The starting design is a 124-residue nanobody modelled against Rpo5, a subunit of the archaeal DNA-directed RNA polymerase. It sits across a patch of helix, loop and strand on the target. Every structure and outcome here comes from a computer prediction, and none has been measured in the lab.

Target sequence: MKKGKVSIHEHGLVPRHEIMEGGEVKELLEKYKIKKEQLPKIKSSDPVIKEIKAVMGDVVKIKRRSRTAGKFISYRLVIE

Starting nanobody: QLQLVESGGGLVQAGGSLRLSCTASGRADVMGWFRQGPGKEREFVASIIVPLDLTYYADSVKGRFTISRDNAKNTLYLQMNSLKSEDTAVYYCAKGIVTSETPDYESESAFDVWGKGTRVTVSS

A model of the two together, with the target as the first chain:
Amino acid sequence: MKKGKVSIHEHGLVPRHEIMEGGEVKELLEKYKIKKEQLPKIKSSDPVIKEIKAVMGDVVKIKRRSRTAGKFISYRLVIE
Amino acid sequence: QLQLVESGGGLVQAGGSLRLSCTASGRADVMGWFRQGPGKEREFVASIIVPLDLTYYADSVKGRFTISRDNAKNTLYLQMNSLKSEDTAVYYCAKGIVTSETPDYESESAFDVWGKGTRVTVSS
Repeated sequence: MKKGKVSIHEHGLVPRHEIMEGGEVKELLEKYKIKKEQLPKIKSSDPVIKEIKAVMGDVVKIKRRSRTAGKFISYRLVIE
Repeated sequence: QLQLVESGGGLVQAGGSLRLSCTASGRADVMGWFRQGPGKEREFVASIIVPLDLTYYADSVKGRFTISRDNAKNTLYLQMNSLKSEDTAVYYCAKGIVTSETPDYESESAFDVWGKGTRVTVSS
């Protein structure tokens, strides 16, 4: 029996993608005084979105590590 | 504590281009560029909300200037094209933490830490 599944996220060298809970999304929108539709977008067809099983309407939190400055956080609204 | 270091200023002829860089350390929710011309008050140029990539521009620079970031290097850029003599100024990089009291992203009060500035001179 062959298993050919390999996830590039296993090694911690790529940004971490997390689905945000609804309360956390509300806090984000209130902090920046924006509507959900103003968030930058990512397609549900994106390989990382498929892997974490996020769906249209979810907000994904992306945690990146910089060699010089530490952690960076960005946000994306999943669209079709 | 070296928070913000600007570079890229210089002398350029009208119609020319320059790219300013600002290397930051530490956290920023918003970053931006301000400028102060000879005998003038410091004015807003452009800003970016870091986690959202949302940008804001002063009307005087729209279509000519582009603010951007390199996430991997924590570096803020200002690409300045079609330069005019009125763009002559000391350009300041700034960053801030967004709170419920932040009034807007074009106001100096949105920014907590400021660079020393880099001089841009546009000759006719």

Residues are numbered sequentially along each chain, not by an antibody scheme. The target's Y32, on a helix, lies at the middle of the site. Binder residues D29, I49, P51, L52 and V98 gather around it, and binder Y105 hydrogen-bonds to its backbone. On the strand side, binder P51 and L52 rest on target Y75, while binder D53 forms a salt bridge with target R76. On the loop side, binder S100 and T102 make backbone hydrogen bonds to target K33. Binder R27 sits near target K31, another positive charge.

Each variant is compared with the reference, the best design so far, which is initially the starting design.

The first variant changes V to R at position 98, where the valine lies against target K31 and Y32. This mutation is predicted to be harmful. The binder no longer has a reliable modelled placement, so there are no new contacts to read. A long, positive side chain may fit poorly in a small nonpolar spot beside a lysine.

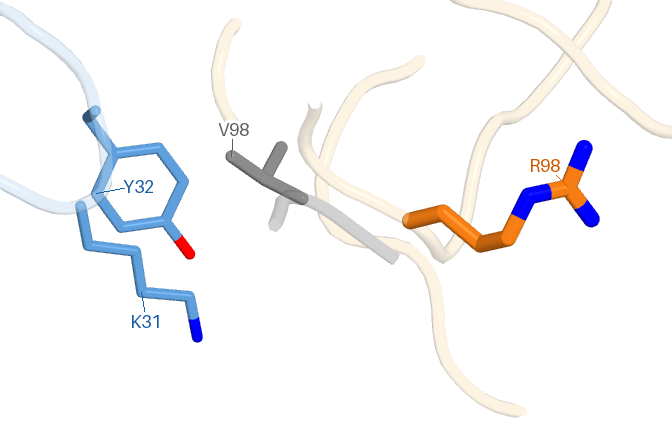
V to R at position 98 beside target K31 and Y32, with the old side chain in gray, the new one in orange and target residues in blue. Dashes in these pictures mark polar contacts in a single prediction; the discussion ignores those that don't recur across predictions.

Next comes P to I at position 51. The proline touches target Y32 and Y75, and its backbone hydrogen-bonds to that of Y75. The swap is predicted to be harmless but brings no gain, so the reference stays. Isoleucine keeps both tyrosine contacts and adds target I73, while the backbone bond disappears. The gain and loss may roughly cancel.

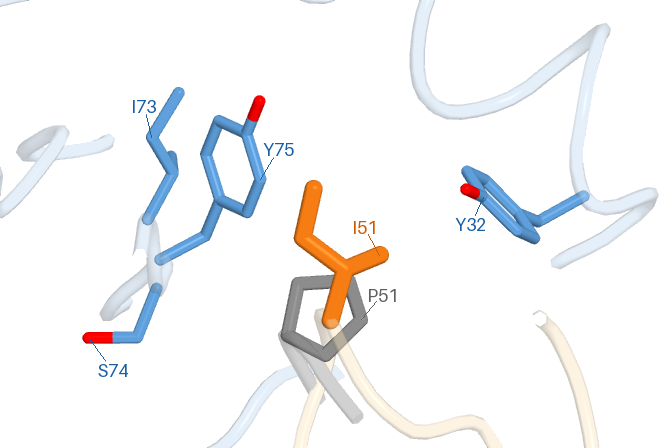
P to I at position 51, with target Y32, I73, S74 and Y75.

Changing D to E at position 53 lengthens the acid that pairs with target R76. It is expected to enhance affinity, and this variant becomes the reference. Glutamate makes the same salt bridge, so the contacts alone do not explain the gain. Its extra carbon may let the charges meet with less strain.

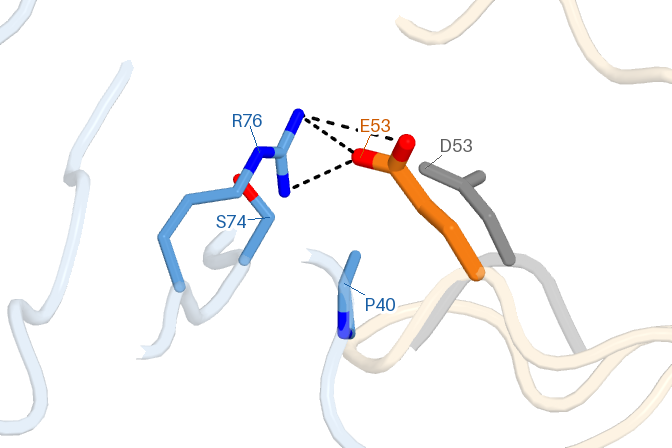
D to E at position 53, with target P40, S74 and R76.

With E53 in place, I to V at position 49 trims a side chain that leans on target Y32. The prediction is that this is harmful. Valine still touches the tyrosine, and binder R69 picks up a contact with target F72. The smaller side chain plausibly fills the space beside Y32 less well.

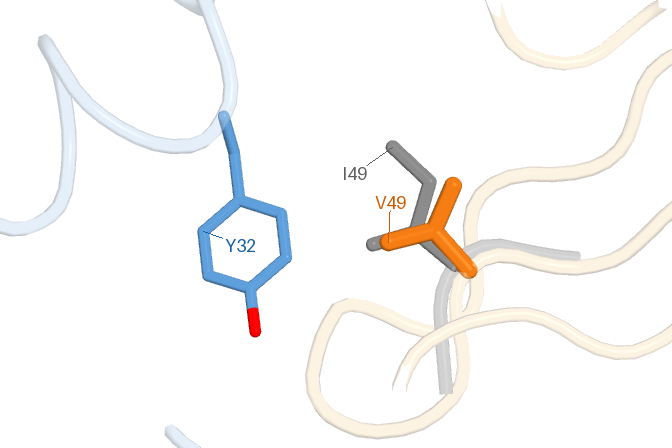
I to V at position 49, next to target Y32.

Another variant changes P to E at position 51, putting a charge where proline rests on target Y32 and Y75. This is predicted to be helpful, and E51 joins E53 in the reference. The glutamate forms a salt bridge with target K31 and hydrogen-bonds to both tyrosines while still lying against them. Binder D29 gives up its own salt bridge to K31, and binder A72 loses backbone hydrogen bonds to target S66 and T68. Glutamate seems to suit this spot because its carbon stem can meet the rings while its tip reaches polar partners.

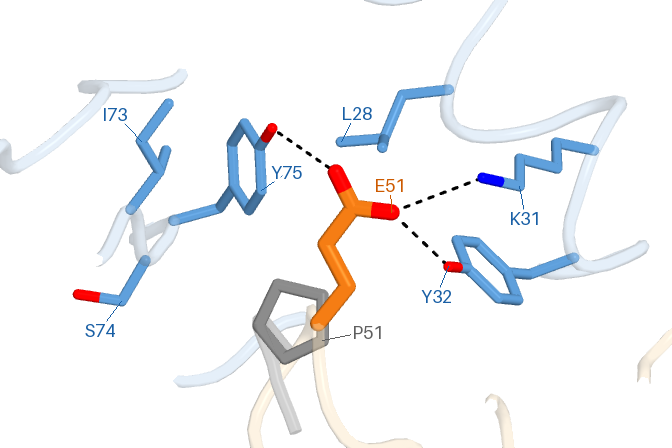
P to E at position 51, with target residues including K31, Y32 and Y75.

Two mutations then come together: T to S at position 99 and Y to W at position 105. In the reference, T99 makes a backbone hydrogen bond to target K33, and Y105 bonds to the backbone of target Y32. The pair is expected to reduce affinity sharply. S99 has no lasting contact, and W105 touches Y32 without the hydrogen bond. Binder S100 and T102 also lose their bonds to K33, though binder A72 regains one to target T68. Losing the tyrosine hydroxyl may matter, but the two mutations cannot be judged separately.

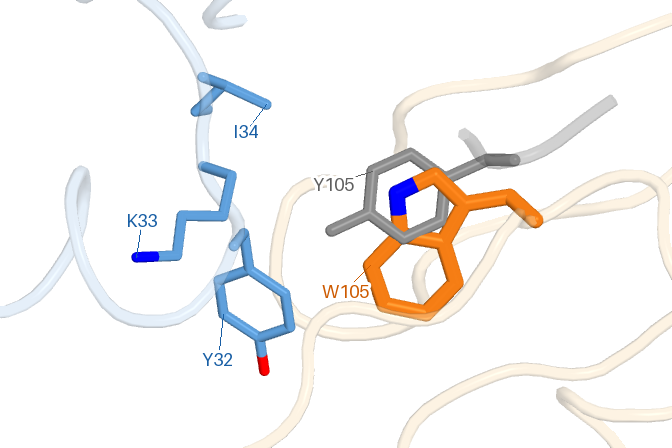
Y to W at position 105, with target Y32, K33 and I34.

The next pair is E to H at position 53 and V to F at position 98, replacing the partner of target R76 and a small contact on target Y32. Together they are predicted to be very harmful, and the binder finds no dependable position on the target. Histidine lacks the negative charge for the salt bridge, and phenylalanine may crowd the tyrosine. Either or both could be responsible.

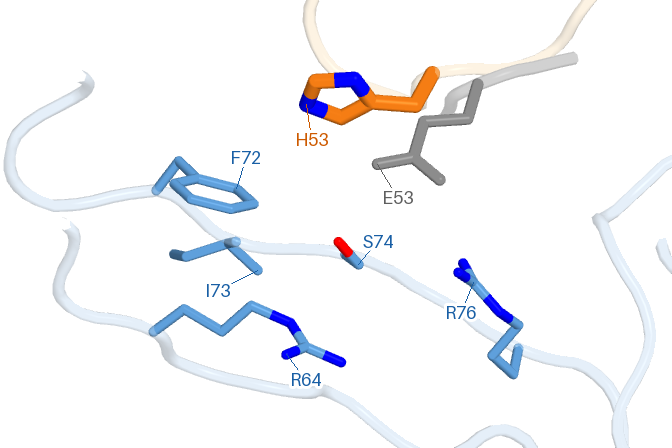
E to H at position 53, with target R64, F72, I73, S74 and R76.

On its own, Y to K at position 105 replaces the ring whose hydroxyl reaches the backbone of target Y32. Reduced affinity is expected. Lysine keeps that hydrogen bond, and binder D29 and V98 regain contact with target K31, but binder E51 loses its hydrogen bond to target Y75. A donor alone is apparently not enough here, and the tyrosine's shape or neutrality may count too.

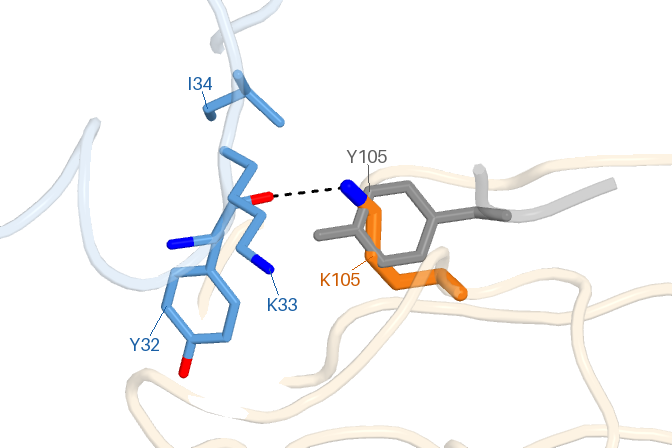
Y to K at position 105, with target Y32, K33 and I34.

Combining E to K at position 51 with E to P at position 53 changes the acids that pair with target K31 and R76. This variant is predicted to be harmful. Both salt bridges vanish, and the new residues only graze the target. Binder L52 gains a backbone hydrogen bond to R76 but leaves target L39, and binder L54 leaves target I34. The loss of complementary charge is a likely cause, though each position's share is unknown.

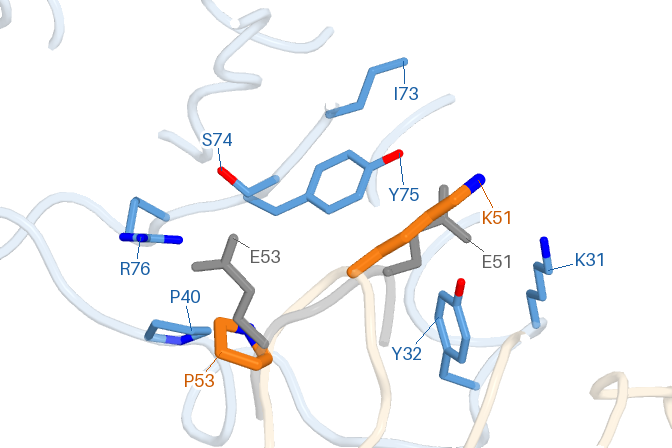
E to K at position 51 and E to P at position 53, with target residues including K31, Y32, Y75 and R76.

With E to M at position 51, an uncharged chain of similar length takes over from the glutamate bonded to target K31, Y32 and Y75. The mutation is expected to reduce affinity. Methionine settles against target I73 and Y75 and makes none of the polar bonds, which suggests that length cannot substitute for the acidic tip.

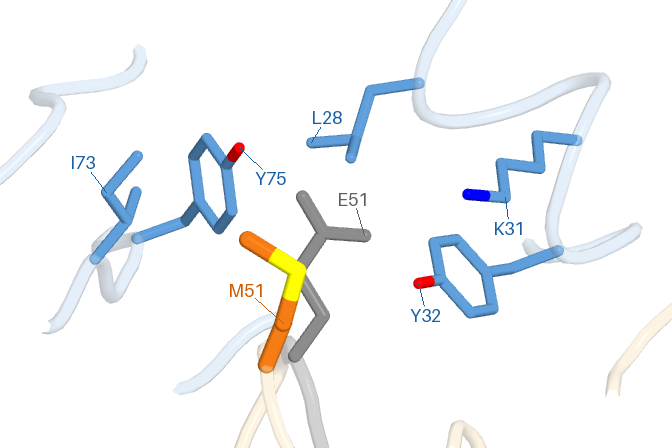
E to M at position 51, with target L28, K31, Y32, I73 and Y75.

I to M at position 49 offers target Y32 a longer, more flexible neighbor than the isoleucine touching it now. The predicted effect is harmful. Methionine keeps the contact, but binder E51 loses its salt bridge to target K31, its packing against Y32 and its hydrogen bond to target Y75. Binder D29 pairs with K31 instead, and binder A72 bonds to target T68. Taken with the valine result, this hints that isoleucine's particular size and shape help seat this part of the binder.

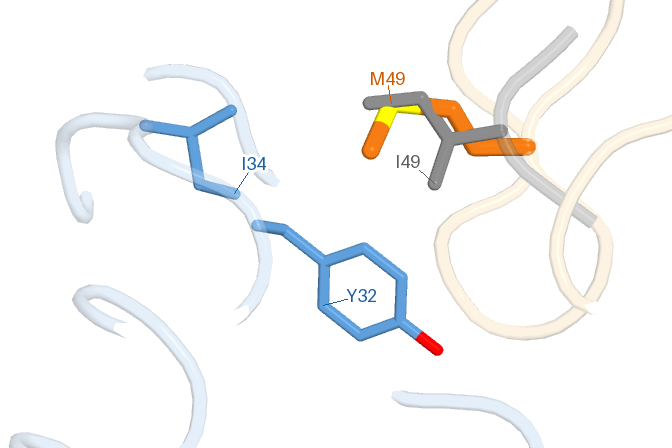
I to M at position 49, next to target Y32.

Another variant joins L to V at position 54 with T to I at position 99. The leucine touches target I34 and Q38, and the threonine has its backbone hydrogen bond to target K33. This combination is expected to enhance affinity greatly, and both mutations enter the reference. V54 lies against target Q38 and L39, while I99 makes no persistent contact. Elsewhere, binder D29 meets target Y32, binder E53 hydrogen-bonds to target S74, and binder Y56 hydrogen-bonds to Q38. Binder S100 and T102 lose their backbone bonds to K33, so those appear dispensable. The binder may be settling into a closer fit, but neither mutation can take the credit alone.

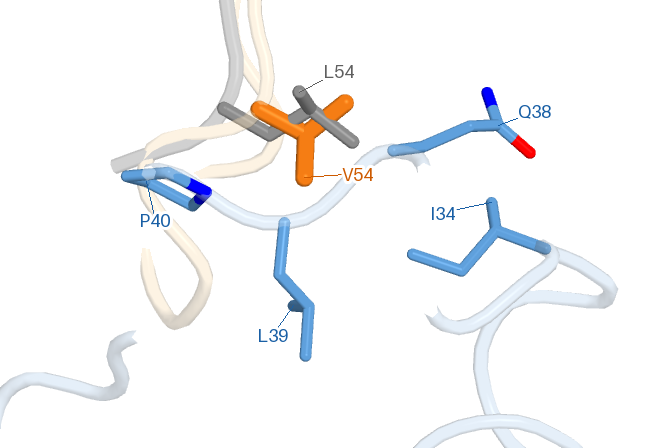
L to V at position 54, with target I34, Q38, L39 and P40.

From that reference come L to I at position 52 and S to E at position 100. The leucine nestles among target L28, Y32, I34, L39 and Y75, whereas the serine now has no regular partner. The pair is predicted to be harmful. I52 touches the same residues, and E100 only brushes target K33. Binder E101 loses its salt bridge with K33, and binder D29 comes off Y32. Isoleucine's branching may fit the pocket less well, or the added acid may disturb its neighbor.

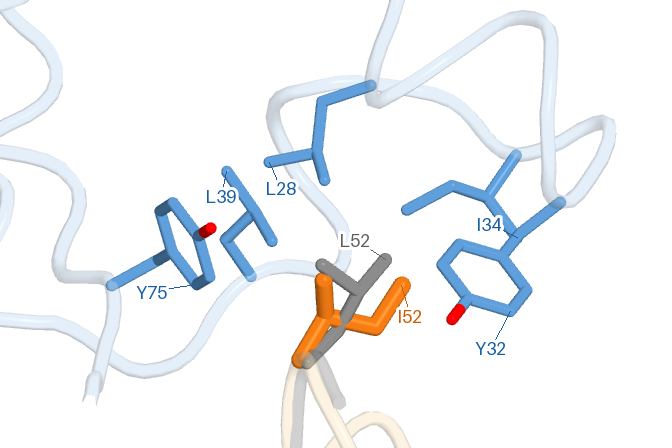
L to I at position 52, among target L28, Y32, I34, L39 and Y75.

E to V at position 51 puts a short nonpolar residue where glutamate bonds to target K31 and Y32. This is expected to reduce affinity. Valine touches only target Y75, probably because it has neither the reach nor the charge to engage the helix.

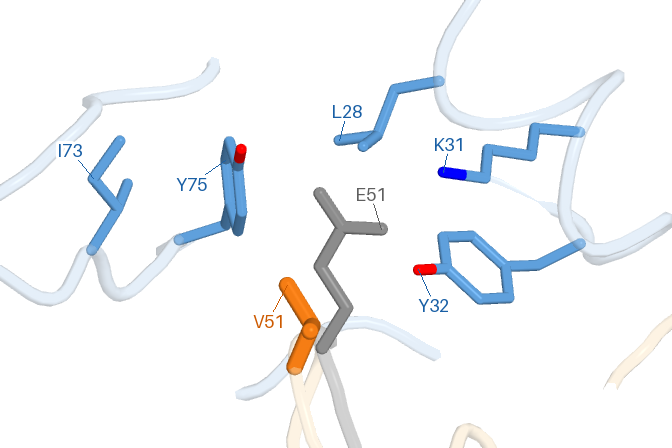
E to V at position 51, with target L28, K31, Y32, I73 and Y75.

L to D at position 52 is tried alongside Y to L at position 56. The old leucine fills the nonpolar pocket beside target Y32, and the old tyrosine hydrogen-bonds to target Q38. The result is predicted to be severely harmful, with no trustworthy arrangement of the complex. Burying a charge among nonpolar side chains is usually costly, and leucine cannot supply the tyrosine's hydrogen bond, so both mutations may contribute.

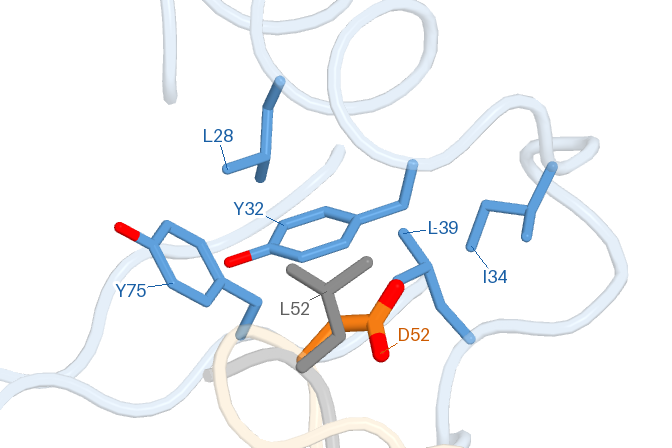
L to D at position 52, with the variant laid onto the reference's pose among target L28, Y32, I34, L39 and Y75.

E to N at position 51 exchanges the acid that engages target K31 and Y32 for a shorter, neutral amide. Lower affinity is expected. Asparagine only skims target Y32, I73, S74 and Y75, and binder D29 loses its contact with Y32. Polarity without glutamate's length and charge seems insufficient.

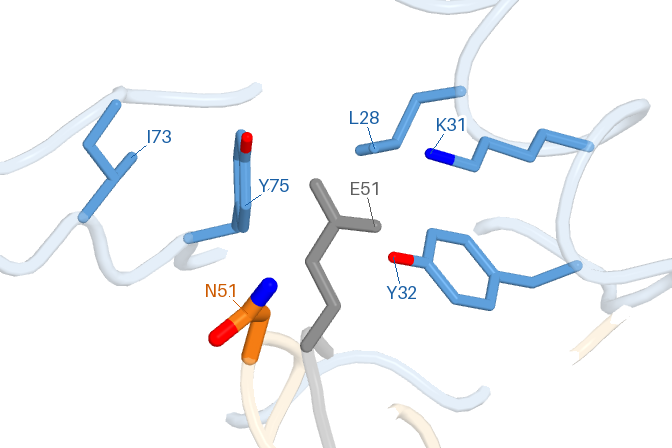
E to N at position 51, with target L28, K31, Y32, I73 and Y75.

The best design overall carries P to E at position 51, D to E at position 53, L to V at position 54 and T to I at position 99. Its interface is modelled with confidence, and its predicted affinity is far better than that of the start.

Final nanobody: QLQLVESGGGLVQAGGSLRLSCTASGRADVMGWFRQGPGKEREFVASIIVELEVTYYADSVKGRFTISRDNAKNTLYLQMNSLKSEDTAVYYCAKGIVISETPDYESESAFDVWGKGTRVTVSS

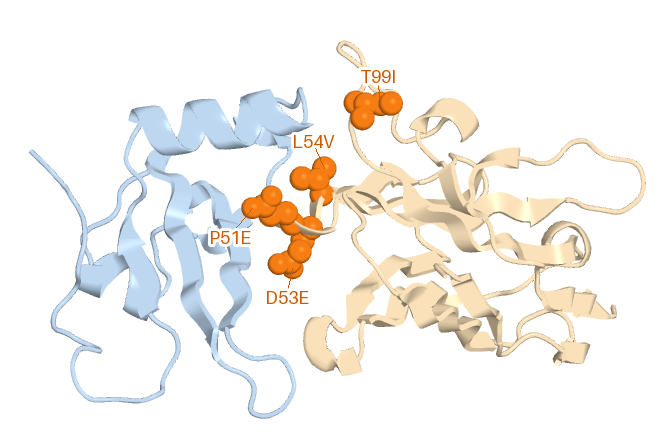
The whole final complex, with the target in pale blue, the binder in pale orange and the side chains that differ from the start as orange spheres.

The predictions favor a binder with a nonpolar center around target Y32 and acids facing the positive charges nearby. At the center, they prefer leucine at binder position 52, in the pocket of target L28, Y32, I34, L39 and Y75, supported by isoleucine at 49 and valine at 98. Around it, glutamate is the best residue tried at both 51 and 53, pairing with target K31 and R76 respectively, while binder E101 pairs with target K33. Binder tyrosines at 56 and 105 supply hydrogen bonds to target Q38 and the Y32 backbone. Valine at 54 and isoleucine at 99 are favored as a pair.

The predictions argue against giving up the acid at binder position 51, reshaping the isoleucine at 49, or placing a positive charge at 98 or 105. They also disfavor a charge or different branching at 52, loss of the acid at 53, and larger aromatic side chains at 98 or 105, although those changes appear only alongside other mutations.